A nanobody against the helical face of a YlxR domain

The surface covered by this nanobody consists mainly of two helical stretches of a YlxR domain-containing protein from Actinomycetota. One presents basic and aliphatic side chains, while the other mixes nonpolar and polar groups and carries two aspartates toward its end. All structures and changes in binding described here are computed predictions, not experimental observations.

Target sequence: MNPIRSCIGCRKTGSPDGLMRMVLVDGKVIFDQAQTAPGRGAWVHRKCLKMAIDRQALKWAFRLTAMPDVTDLQKEVSNEMDAKDMKLK

Starting nanobody: EVQLVESGGGVVQPGGSLRLSCAASGFTVSTYTMYWYRQAAGIERELIASINVGGTTRYVDSVKGRFTISRDNSENTMYLQMNSLRAEDTGLYYCAARDPFSLSDERYWGQGTLVTVSS

Structure prediction before any mutation:
């Protein structure tokens, strides 16, 4: 049976198909692409990521009193969009 | 509210230099992907340079080696250093910004600053 996950953005439950796993490491949230990192994970659709950030969903998903450091997430998704920008003239 | 204001345009001789500034408000320049575009009369606005959140810079071939994009978090400002200017660099220069978490192609735009390279 495939595990069932909820997106922290839209709160829909279902298959982790299209969901990205994030973990908290030393106060920073990072993507766990291999889904092998130990500890609490939070799951999000790529399309829901901005909504989740804007609503501070990472704070409650990782049981924190303040938003965690998201700079590694920002860098990763910024690099992804660079490739698309160079293809679109 | 996100706002971008370009400055530093002017008239310069071929081979000369200018530095453009893009003052930002409503976000921190290091947290958005930022761009410079230029538009010559009668043609489409073209992307010429970008700097992403991680600091990676990219350029179109026509400006590579001559133009340098940078930013300064303390002034919340992006710059474009333009050296060895040519007549074909004449145009209206726009800065733009994009939230990297968004999937939308939507960008925030400044009003533009005019650069004229004339002998």
């Amino acid at each position: 049976m495939n595990p069932i996950r909820s997106c922290i953005g839209c709160r829909k439950t279902g298959s982790p198909d299209g969901l990205m796993r994030m973990v908290l490491v030393d106060g920073k949230v990072i993507f766990d692409q291999a889904q092998t990192a130990p500890g609490r994970g939070a799951w999000v659709h790529r399309k829901c990521l901005k909504m989740a950030i804007d609503r501070q969903a990472l704070k409650w998903a990782f049981r924190l009193t303040a938003m965690p450091d998201v700079t590694d997430l920002q860098k990763e998704v910024s690099n992804e969009m660079d490739a698309k920008d160079m293809k679109l003239k | 509210e996100v706002q971008l204001v370009e400055s530093g345009g002017g008239v310069v001789q071929p081979g000369g230099s200018l530095r453009l500034s893009c003052a930002a408000s409503g976000f921190t320049v290091s947290t958005y992907t930022m761009y410079w575009y230029r538009q010559a009369a009668g043609i489409e606005r073209e992307l010429i340079a970008s700097i992403n959140v991680g600091g990676t810079t990219r350029y179109v071939d026509s400006v590579k080696g001559r133009f340098t994009i940078s930013r300064d978090n303390s002034e919340n400002t992006m710059y474009l250093q333009m050296n060895s200017l040519r007549a074909e660099d004449t145009g209206l220069y726009y800065c733009a910004a994009r939230d990297p978490f968004s999937l939308s192609d939507e960008r925030y735009w400044g009003q533009g600053t005019l650069v004229t390279v004339s002998s």

Numbering is sequential along each chain and follows no antibody scheme. In the starting model, the binder's CDR1 and CDR2 loops lie along target residues Q74 to M86, while CDR3 touches both that stretch and target residues R46 to I53. Each trial mutates the baseline, meaning the best binder design so far.

Trial 1. The mutation is T to S at position 31, in CDR1, where threonine only grazes target Q74. In simulations of the complex, the variant binds far less favorably than the baseline and is dropped. No reliable pose emerges, and so faint a contact does not explain the cost of losing one methyl group.

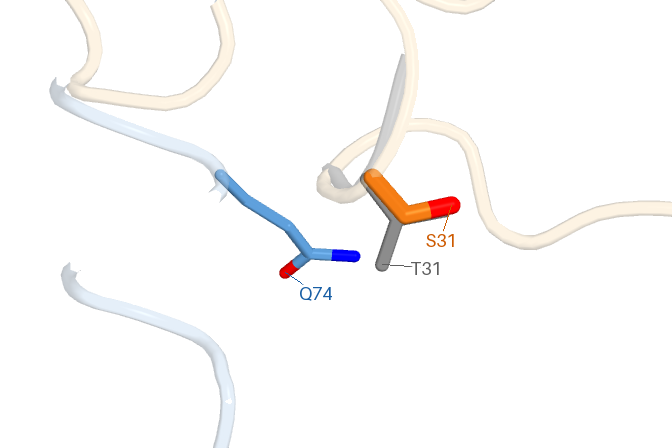
T to S at position 31 beside target Q74, with the old side chain gray, the new one orange and the target blue. These views use one predicted model apiece and draw its polar contacts as dashes; the discussion ignores those that don't recur across predictions.

Trial 2. D to L at position 99 replaces a CDR3 aspartate that forms a salt bridge with target K50. The variant is predicted to be strongly affinity-lowering, so D99 stays. Its placement is uncertain, but leucine, though similar in size, has no charge with which to pair with the lysine.

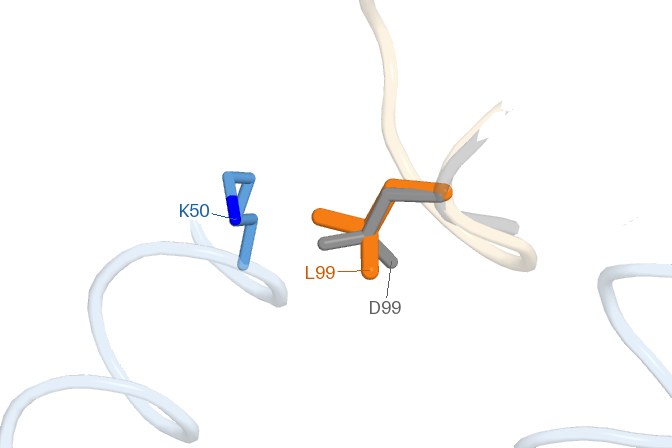
D to L at position 99, with target K50.

Trial 3. The mutations are R to K at position 58, D to Y at position 99 and P to N at position 100. R58 in CDR2 rests on target M86. In CDR3, D99 pairs with target K50, while P100 touches target S78 and hydrogen-bonds through its backbone to target R46. With these changes the modelled interaction is undermined, and none is kept. The new contacts are unresolved, though the missing charge at position 99 may contribute.

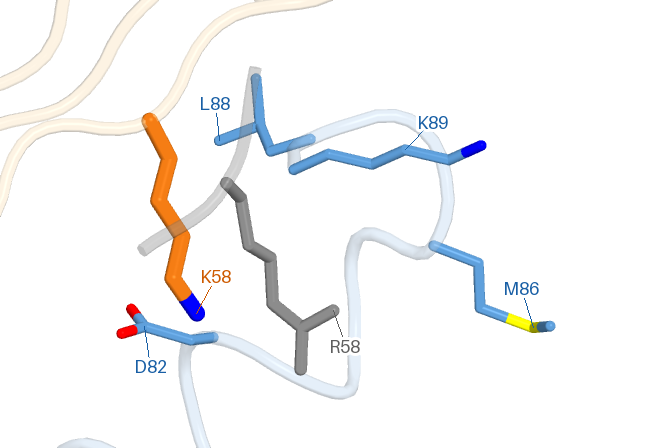
R to K at position 58, with target D82, M86, L88 and K89.

Trial 4. Y to G at position 35 accompanies G to Y at position 54. Y35 in CDR1 lies against target D85 and hydrogen-bonds to it, and G54 in CDR2 brushes target K75. With both in place, the binder is expected to bind much worse, and the baseline stands. No dependable pose shows whether removing one ring or accommodating the other is the greater problem.

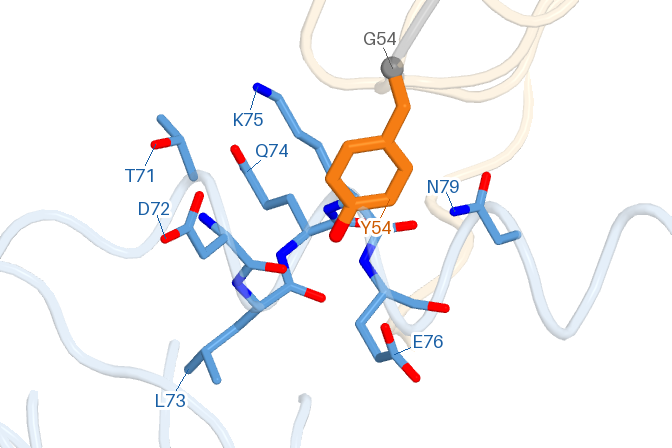
G to Y at position 54, with target residues including Q74, K75 and N79.

Trial 5. This trial combines T to V at position 31, Y to S at position 35 and R to K at position 107. T31 skims target Q74, while Y35 and the CDR3 residue R107 hold target D85 by a hydrogen bond and a salt bridge, respectively. In predicted binding, the variant is severely impaired, and it is discarded. Its geometry is uncertain, but shorter side chains at positions 35 and 107 may fail to reach the aspartate.

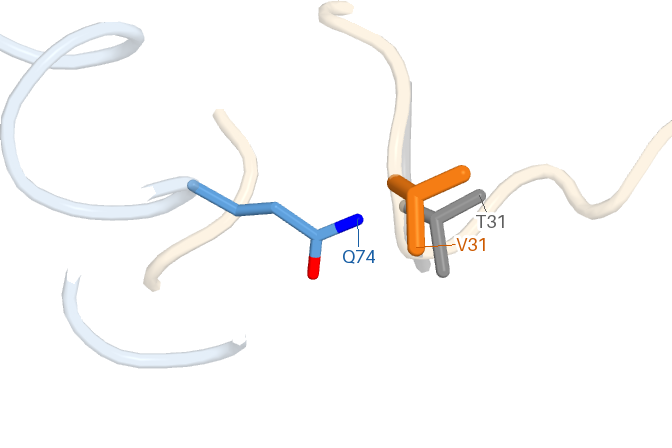
T to V at position 31, with target Q74.

Trial 6. V to T at position 53 alters a CDR2 valine that nestles against target Q74, K75 and S78, with a backbone hydrogen bond to that serine. The mutation is predicted to be highly detrimental to binding, so V53 remains. The model cannot place the variant with confidence. Threonine has nearly the shape of valine, which suggests that the site disfavors a hydroxyl in place of a methyl group.

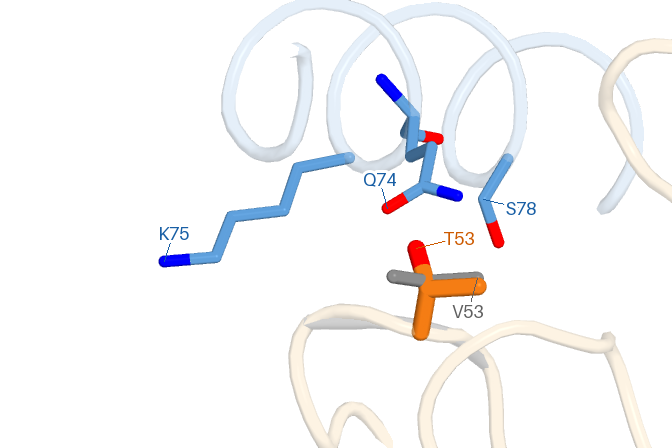
V to T at position 53, with target Q74, K75 and S78.

Trial 7. N to T at position 52 joins V to S at position 53, both in CDR2. N52 hydrogen-bonds to target N79 and leans on target D82, and V53 covers target Q74, K75 and S78. The simulated variant binds far less favorably than the baseline and is set aside. No clear pose results, but a small, polar serine plausibly forfeits the valine's packing.

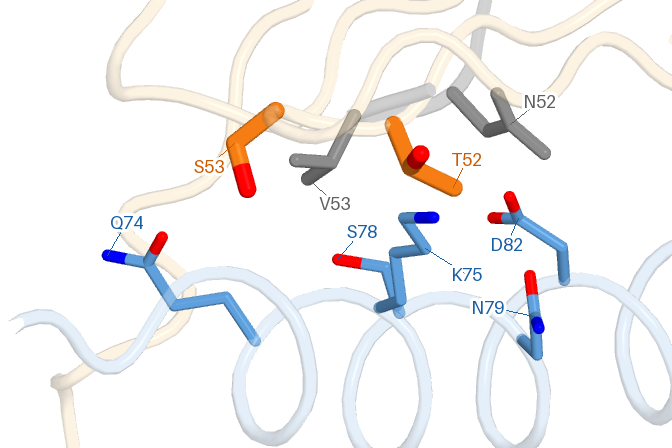
V to S at position 53 and N to T at position 52, with target Q74, K75, S78, N79 and D82.

Trial 8. CDR3 receives P to F at position 100, F to L at position 101 and L to T at position 103. The backbones of P100 and F101 hydrogen-bond to target R46, and L103 lies against target R46 and K47. The F101 ring sits among target L49, K50, I53, V70, L73, Q74 and V77. The combination is computed to be sharply affinity-lowering and is not retained. With no settled pose, possible causes include an altered loop shape and poorer filling of the largely nonpolar pocket.

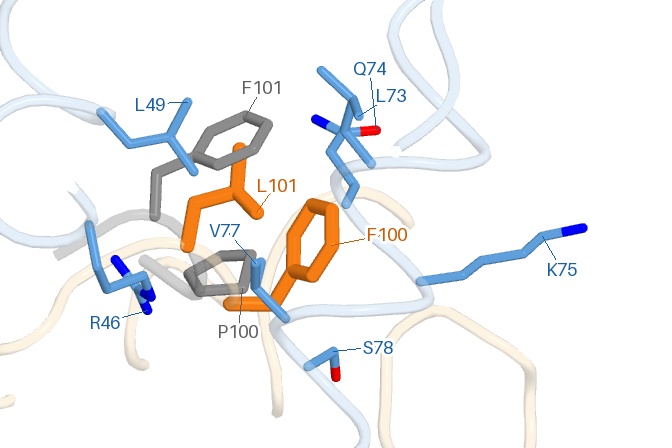
F to L at position 101 and P to F at position 100, with target residues including R46, L49, L73 and V77.

Trial 9. The mutations are V to Q at position 53, G to F at position 54 and S to Q at position 102. V53 sits on target Q74, K75 and S78, G54 just reaches target K75, and S102 in CDR3 touches target K50. Owing to these changes, the predicted interaction is greatly undermined, and the baseline holds. The pose is undetermined; all three side chains grow, so crowding is one possibility.

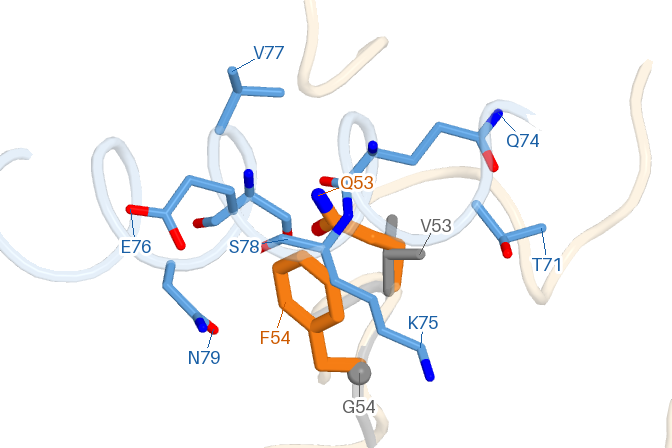
V to Q at position 53 and G to F at position 54, with target residues including Q74, K75 and S78.

Trial 10. N to Q at position 52 is paired with F to I at position 101. N52 contacts target N79 and D82, and F101 occupies the pocket between the helical stretches. With this pair in place, the binder is expected to bind far worse, and neither is adopted. No trustworthy contacts emerge, but a branched isoleucine may fit poorly where a flat ring sat.

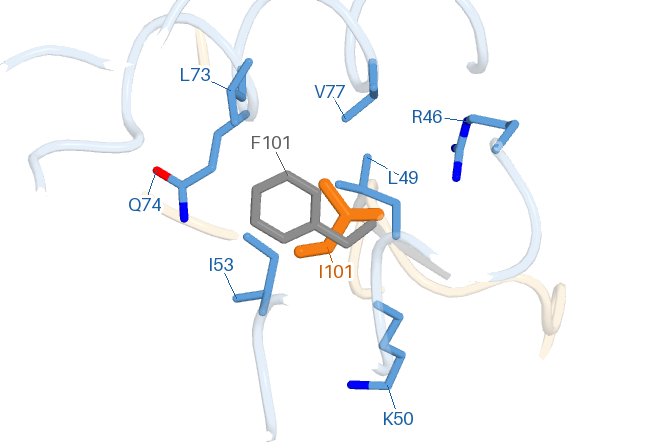
F to I at position 101, with target residues including L49, I53, L73 and V77.

Trial 11. S to E at position 102 replaces the CDR3 serine that rests against target K50. Predicted binding is improved, and the variant becomes the baseline. E102 makes only glancing contact with target R46 and K50, while binder R98 comes near the like-charged target K84. No new salt bridge appears, so the gain may reflect a looser attraction between glutamate and the basic patch.

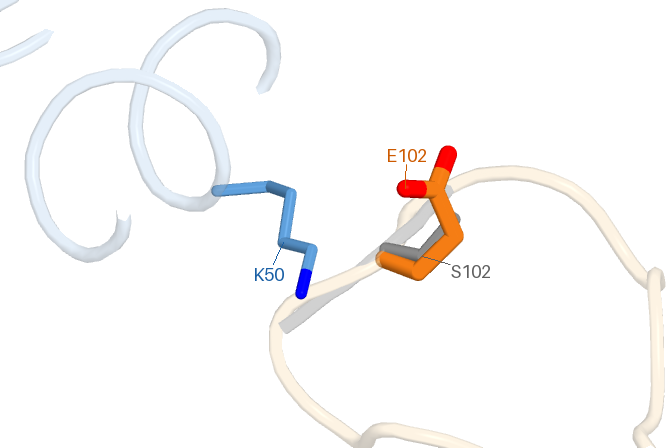
S to E at position 102, with target K50.

Trial 12. CDR2 receives N to T at position 52 and T to I at position 56. In this baseline N52 hydrogen-bonds to target N79 and D82, and T56 has no persistent contact. The pair is predicted to be beneficial for binding, and both are carried forward. T52 fits against target S78, N79 and D82, and I56 reaches target N79. Binder T33 now touches target D82, binder S50 hydrogen-bonds to it, and binder L47 in the framework meets target M86. Binder T31 eases off target Q74, and binder R98 no longer sits close to target K84. Broader packing along the helix may outweigh the lost asparagine hydrogen bonds, though neither mutation can be credited alone.

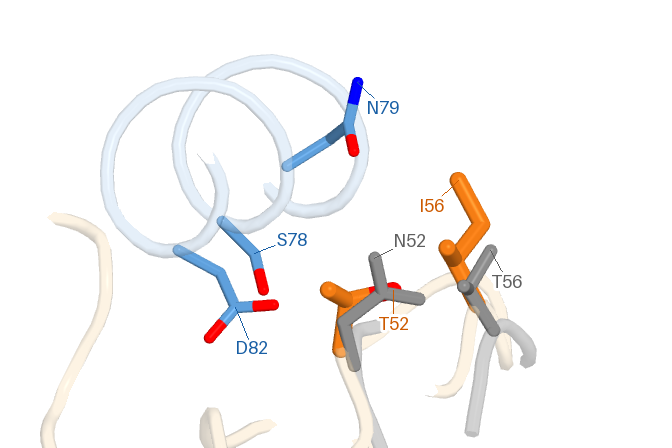
N to T at position 52 and T to I at position 56, with target S78, N79 and D82.

Trial 13. S to D at position 50 changes the CDR2 serine that now hydrogen-bonds to target D82. In simulation, the variant binds much less favorably than the baseline, so S50 is kept. Although no firm pose is found, repulsion between neighboring carboxylates is a likely cause.

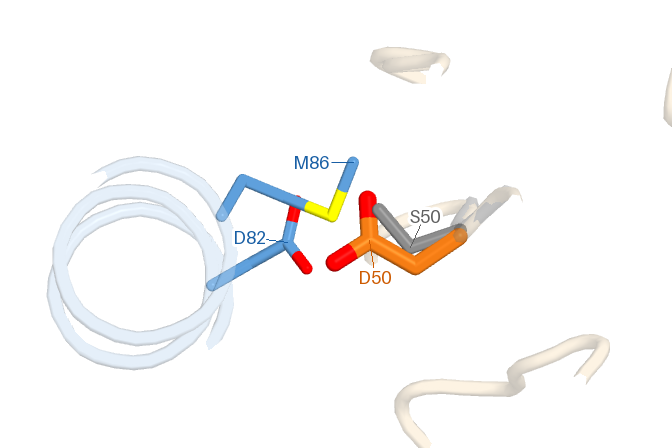
S to D at position 50, with target D82 and M86.

Trial 14. This trial combines T to S at position 31, V to T at position 53 and E to Y at position 102. T31 grazes target Q74, V53 lies on target Q74, K75 and S78, and E102 lightly touches target R46, K50 and M81. The variant is predicted to be strongly affinity-lowering and is rejected. Its contacts cannot be assigned. The first two mutations each fared badly alone, so the result says little about the tyrosine.

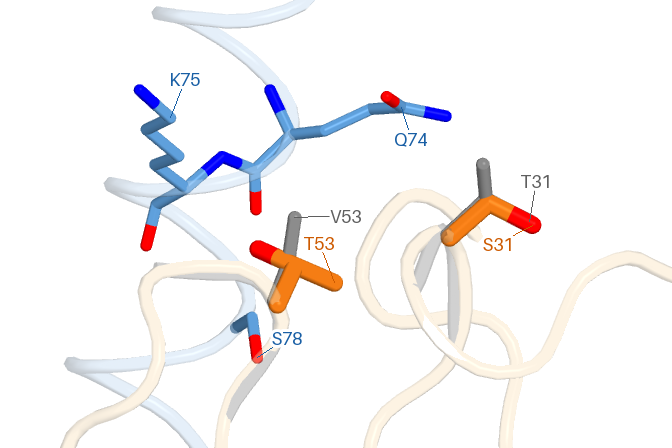
V to T at position 53 and T to S at position 31, with target Q74, K75 and S78.

Trial 15. CDR2 takes I to L at position 56, R to S at position 58 and Y to F at position 59. I56 touches target N79, and Y59 brushes target M86. R58 now hydrogen-bonds to target N79, forms a salt bridge with target D82 and lies across target A83 and M86. Through these changes the modelled interaction is severely undermined, leaving the baseline unchanged. The pose is unclear, but serine can supply neither the reach nor the charge of arginine.

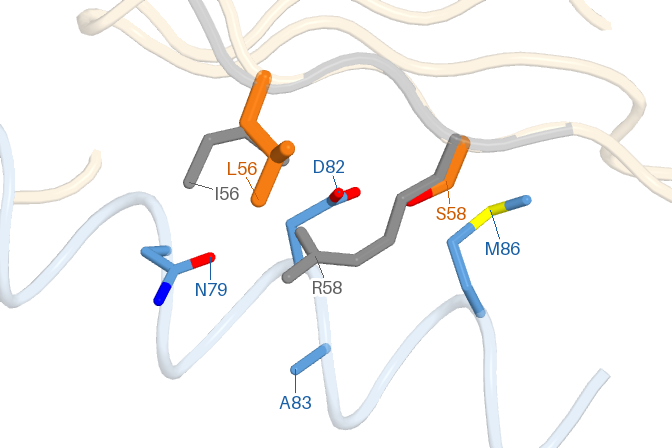
R to S at position 58 and I to L at position 56, with target N79, D82, A83 and M86.

Trial 16. The mutations are R to E at position 58, R to N at position 98 and D to I at position 99. The old residues form salt bridges with target D82, D85 and K50, respectively, and R98 in CDR3 also rests on target M81. With all three in place, the binder is expected to bind far worse, and the variant is dropped. No reliable structure results, but giving up these charge pairs and bringing an acid toward target D82 are plausible costs.

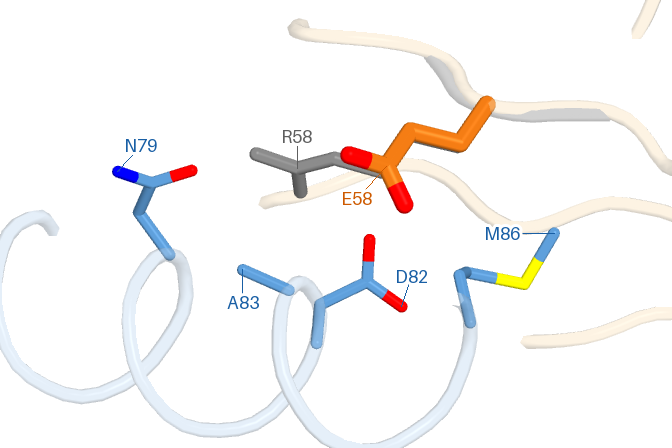
R to E at position 58, with target N79, D82, A83 and M86.

Trial 17. This trial combines T to I at position 33, E to Y at position 102 and E to D at position 106. T33 in CDR1 hydrogen-bonds to target S78 and touches target D82. In CDR3, E102 skims target R46, K50 and M81, and E106 has no lasting contact. Predicted binding is greatly improved, and all three enter the baseline. I33 packs against target S78, M81 and D82, Y102 lies against target K50, and D106 still has no steady partner. New hydrogen bonds join the backbone of binder T31 to target Q74, and the backbone of binder F101 to that of target K50. Added nonpolar contact may more than repay the lost hydroxyl at position 33 and charge at position 102, but the individual contributions are not separated.

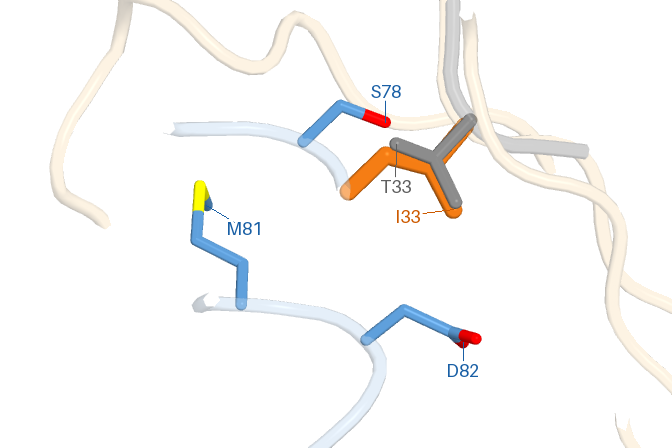
T to I at position 33, with target S78, M81 and D82.

Trial 18. V to T at position 53 is made on the new baseline, where valine still contacts target Q74, K75 and S78 and keeps its backbone hydrogen bond to the serine. The mutation is computed to be highly detrimental to binding and is not kept. T53 retains only a faint contact with target S78, without the hydrogen bond. This supports the inference that a nonpolar side chain helps seat the loop on the helix.

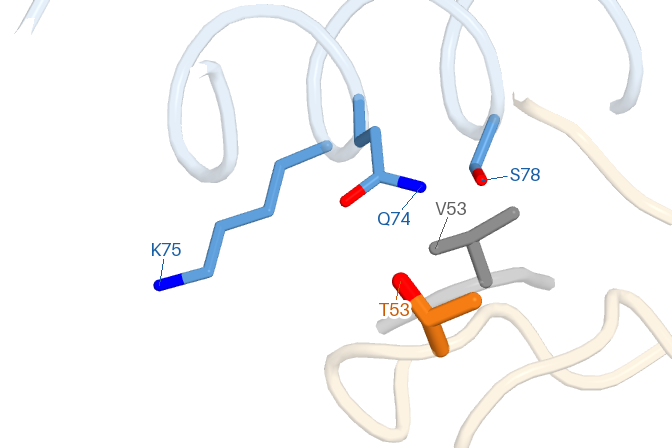
V to T at position 53, with target Q74, K75 and S78.

Trial 19. The mutations are S to R at position 50, G to E at position 54 and R to N at position 98. S50 hydrogen-bonds to target D82, G54 brushes target K75, and R98 lies on target M81 while pairing with target D85. In simulations, the variant binds far less favorably than the baseline, which is retained. Its contacts are uncertain; arginine may be too large at position 50 despite its suitable charge, and asparagine cannot replace the salt bridge.

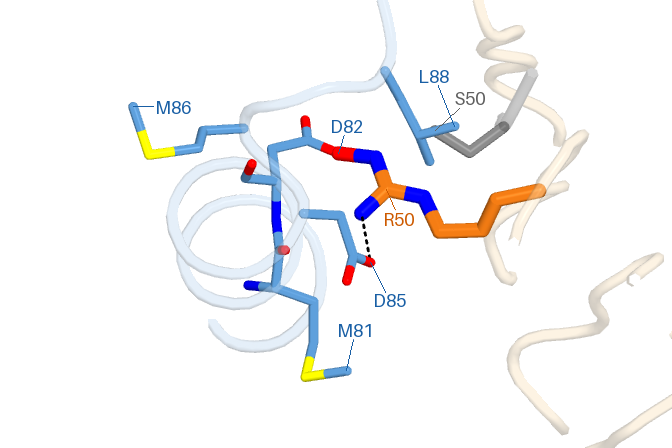
S to R at position 50, with target M81, D82, D85, M86 and L88.

The best design overall is that of trial 17, predicted to bind far better than the start. It carries T to I at position 33, N to T at position 52, T to I at position 56, S to Y at position 102 and E to D at position 106.

Final nanobody: EVQLVESGGGVVQPGGSLRLSCAASGFTVSTYIMYWYRQAAGIERELIASITVGGITRYVDSVKGRFTISRDNSENTMYLQMNSLRAEDTGLYYCAARDPFYLSDDRYWGQGTLVTVSS

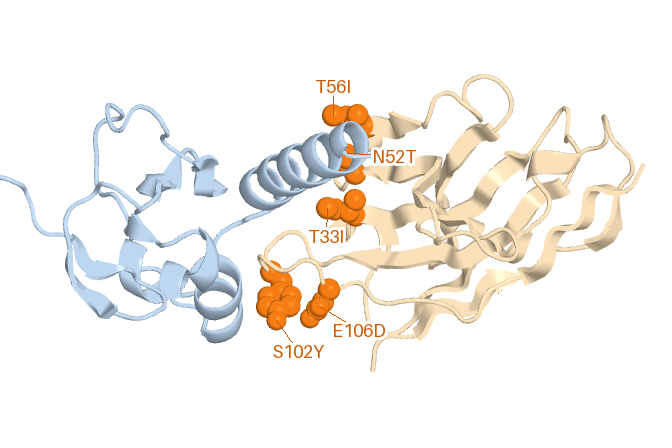
The whole final complex, with the target pale blue, the binder pale orange and the side chains that differ from the start as orange spheres.

Against this target, the predictions favor a nonpolar center flanked by complementary charges. At the center, binder F101 places an aromatic ring between the helical stretches, and V53 supplies a small nonpolar side chain against target Q74, K75 and S78. The branched binder residues I33, T52 and I56 extend the packing over target S78 to D82. On the basic side, target K50 is met by an acid at binder position 99 and, in the best design, a tyrosine at 102. On the acidic side, binder R58 and S50 give target D82 a positive charge and a small hydrogen-bond donor, while binder R98, R107 and Y35 engage target D85.

The clearest predicted liabilities, each shown by a single mutation, are a polar threonine at position 53, an uncharged leucine at 99, an aspartate at 50 and, for reasons the contacts leave open, a serine at 31. The predictions also disfavor shrinking binder Y35 or F101, replacing G54 and exchanging the interface arginines, although that evidence comes only from combined mutations.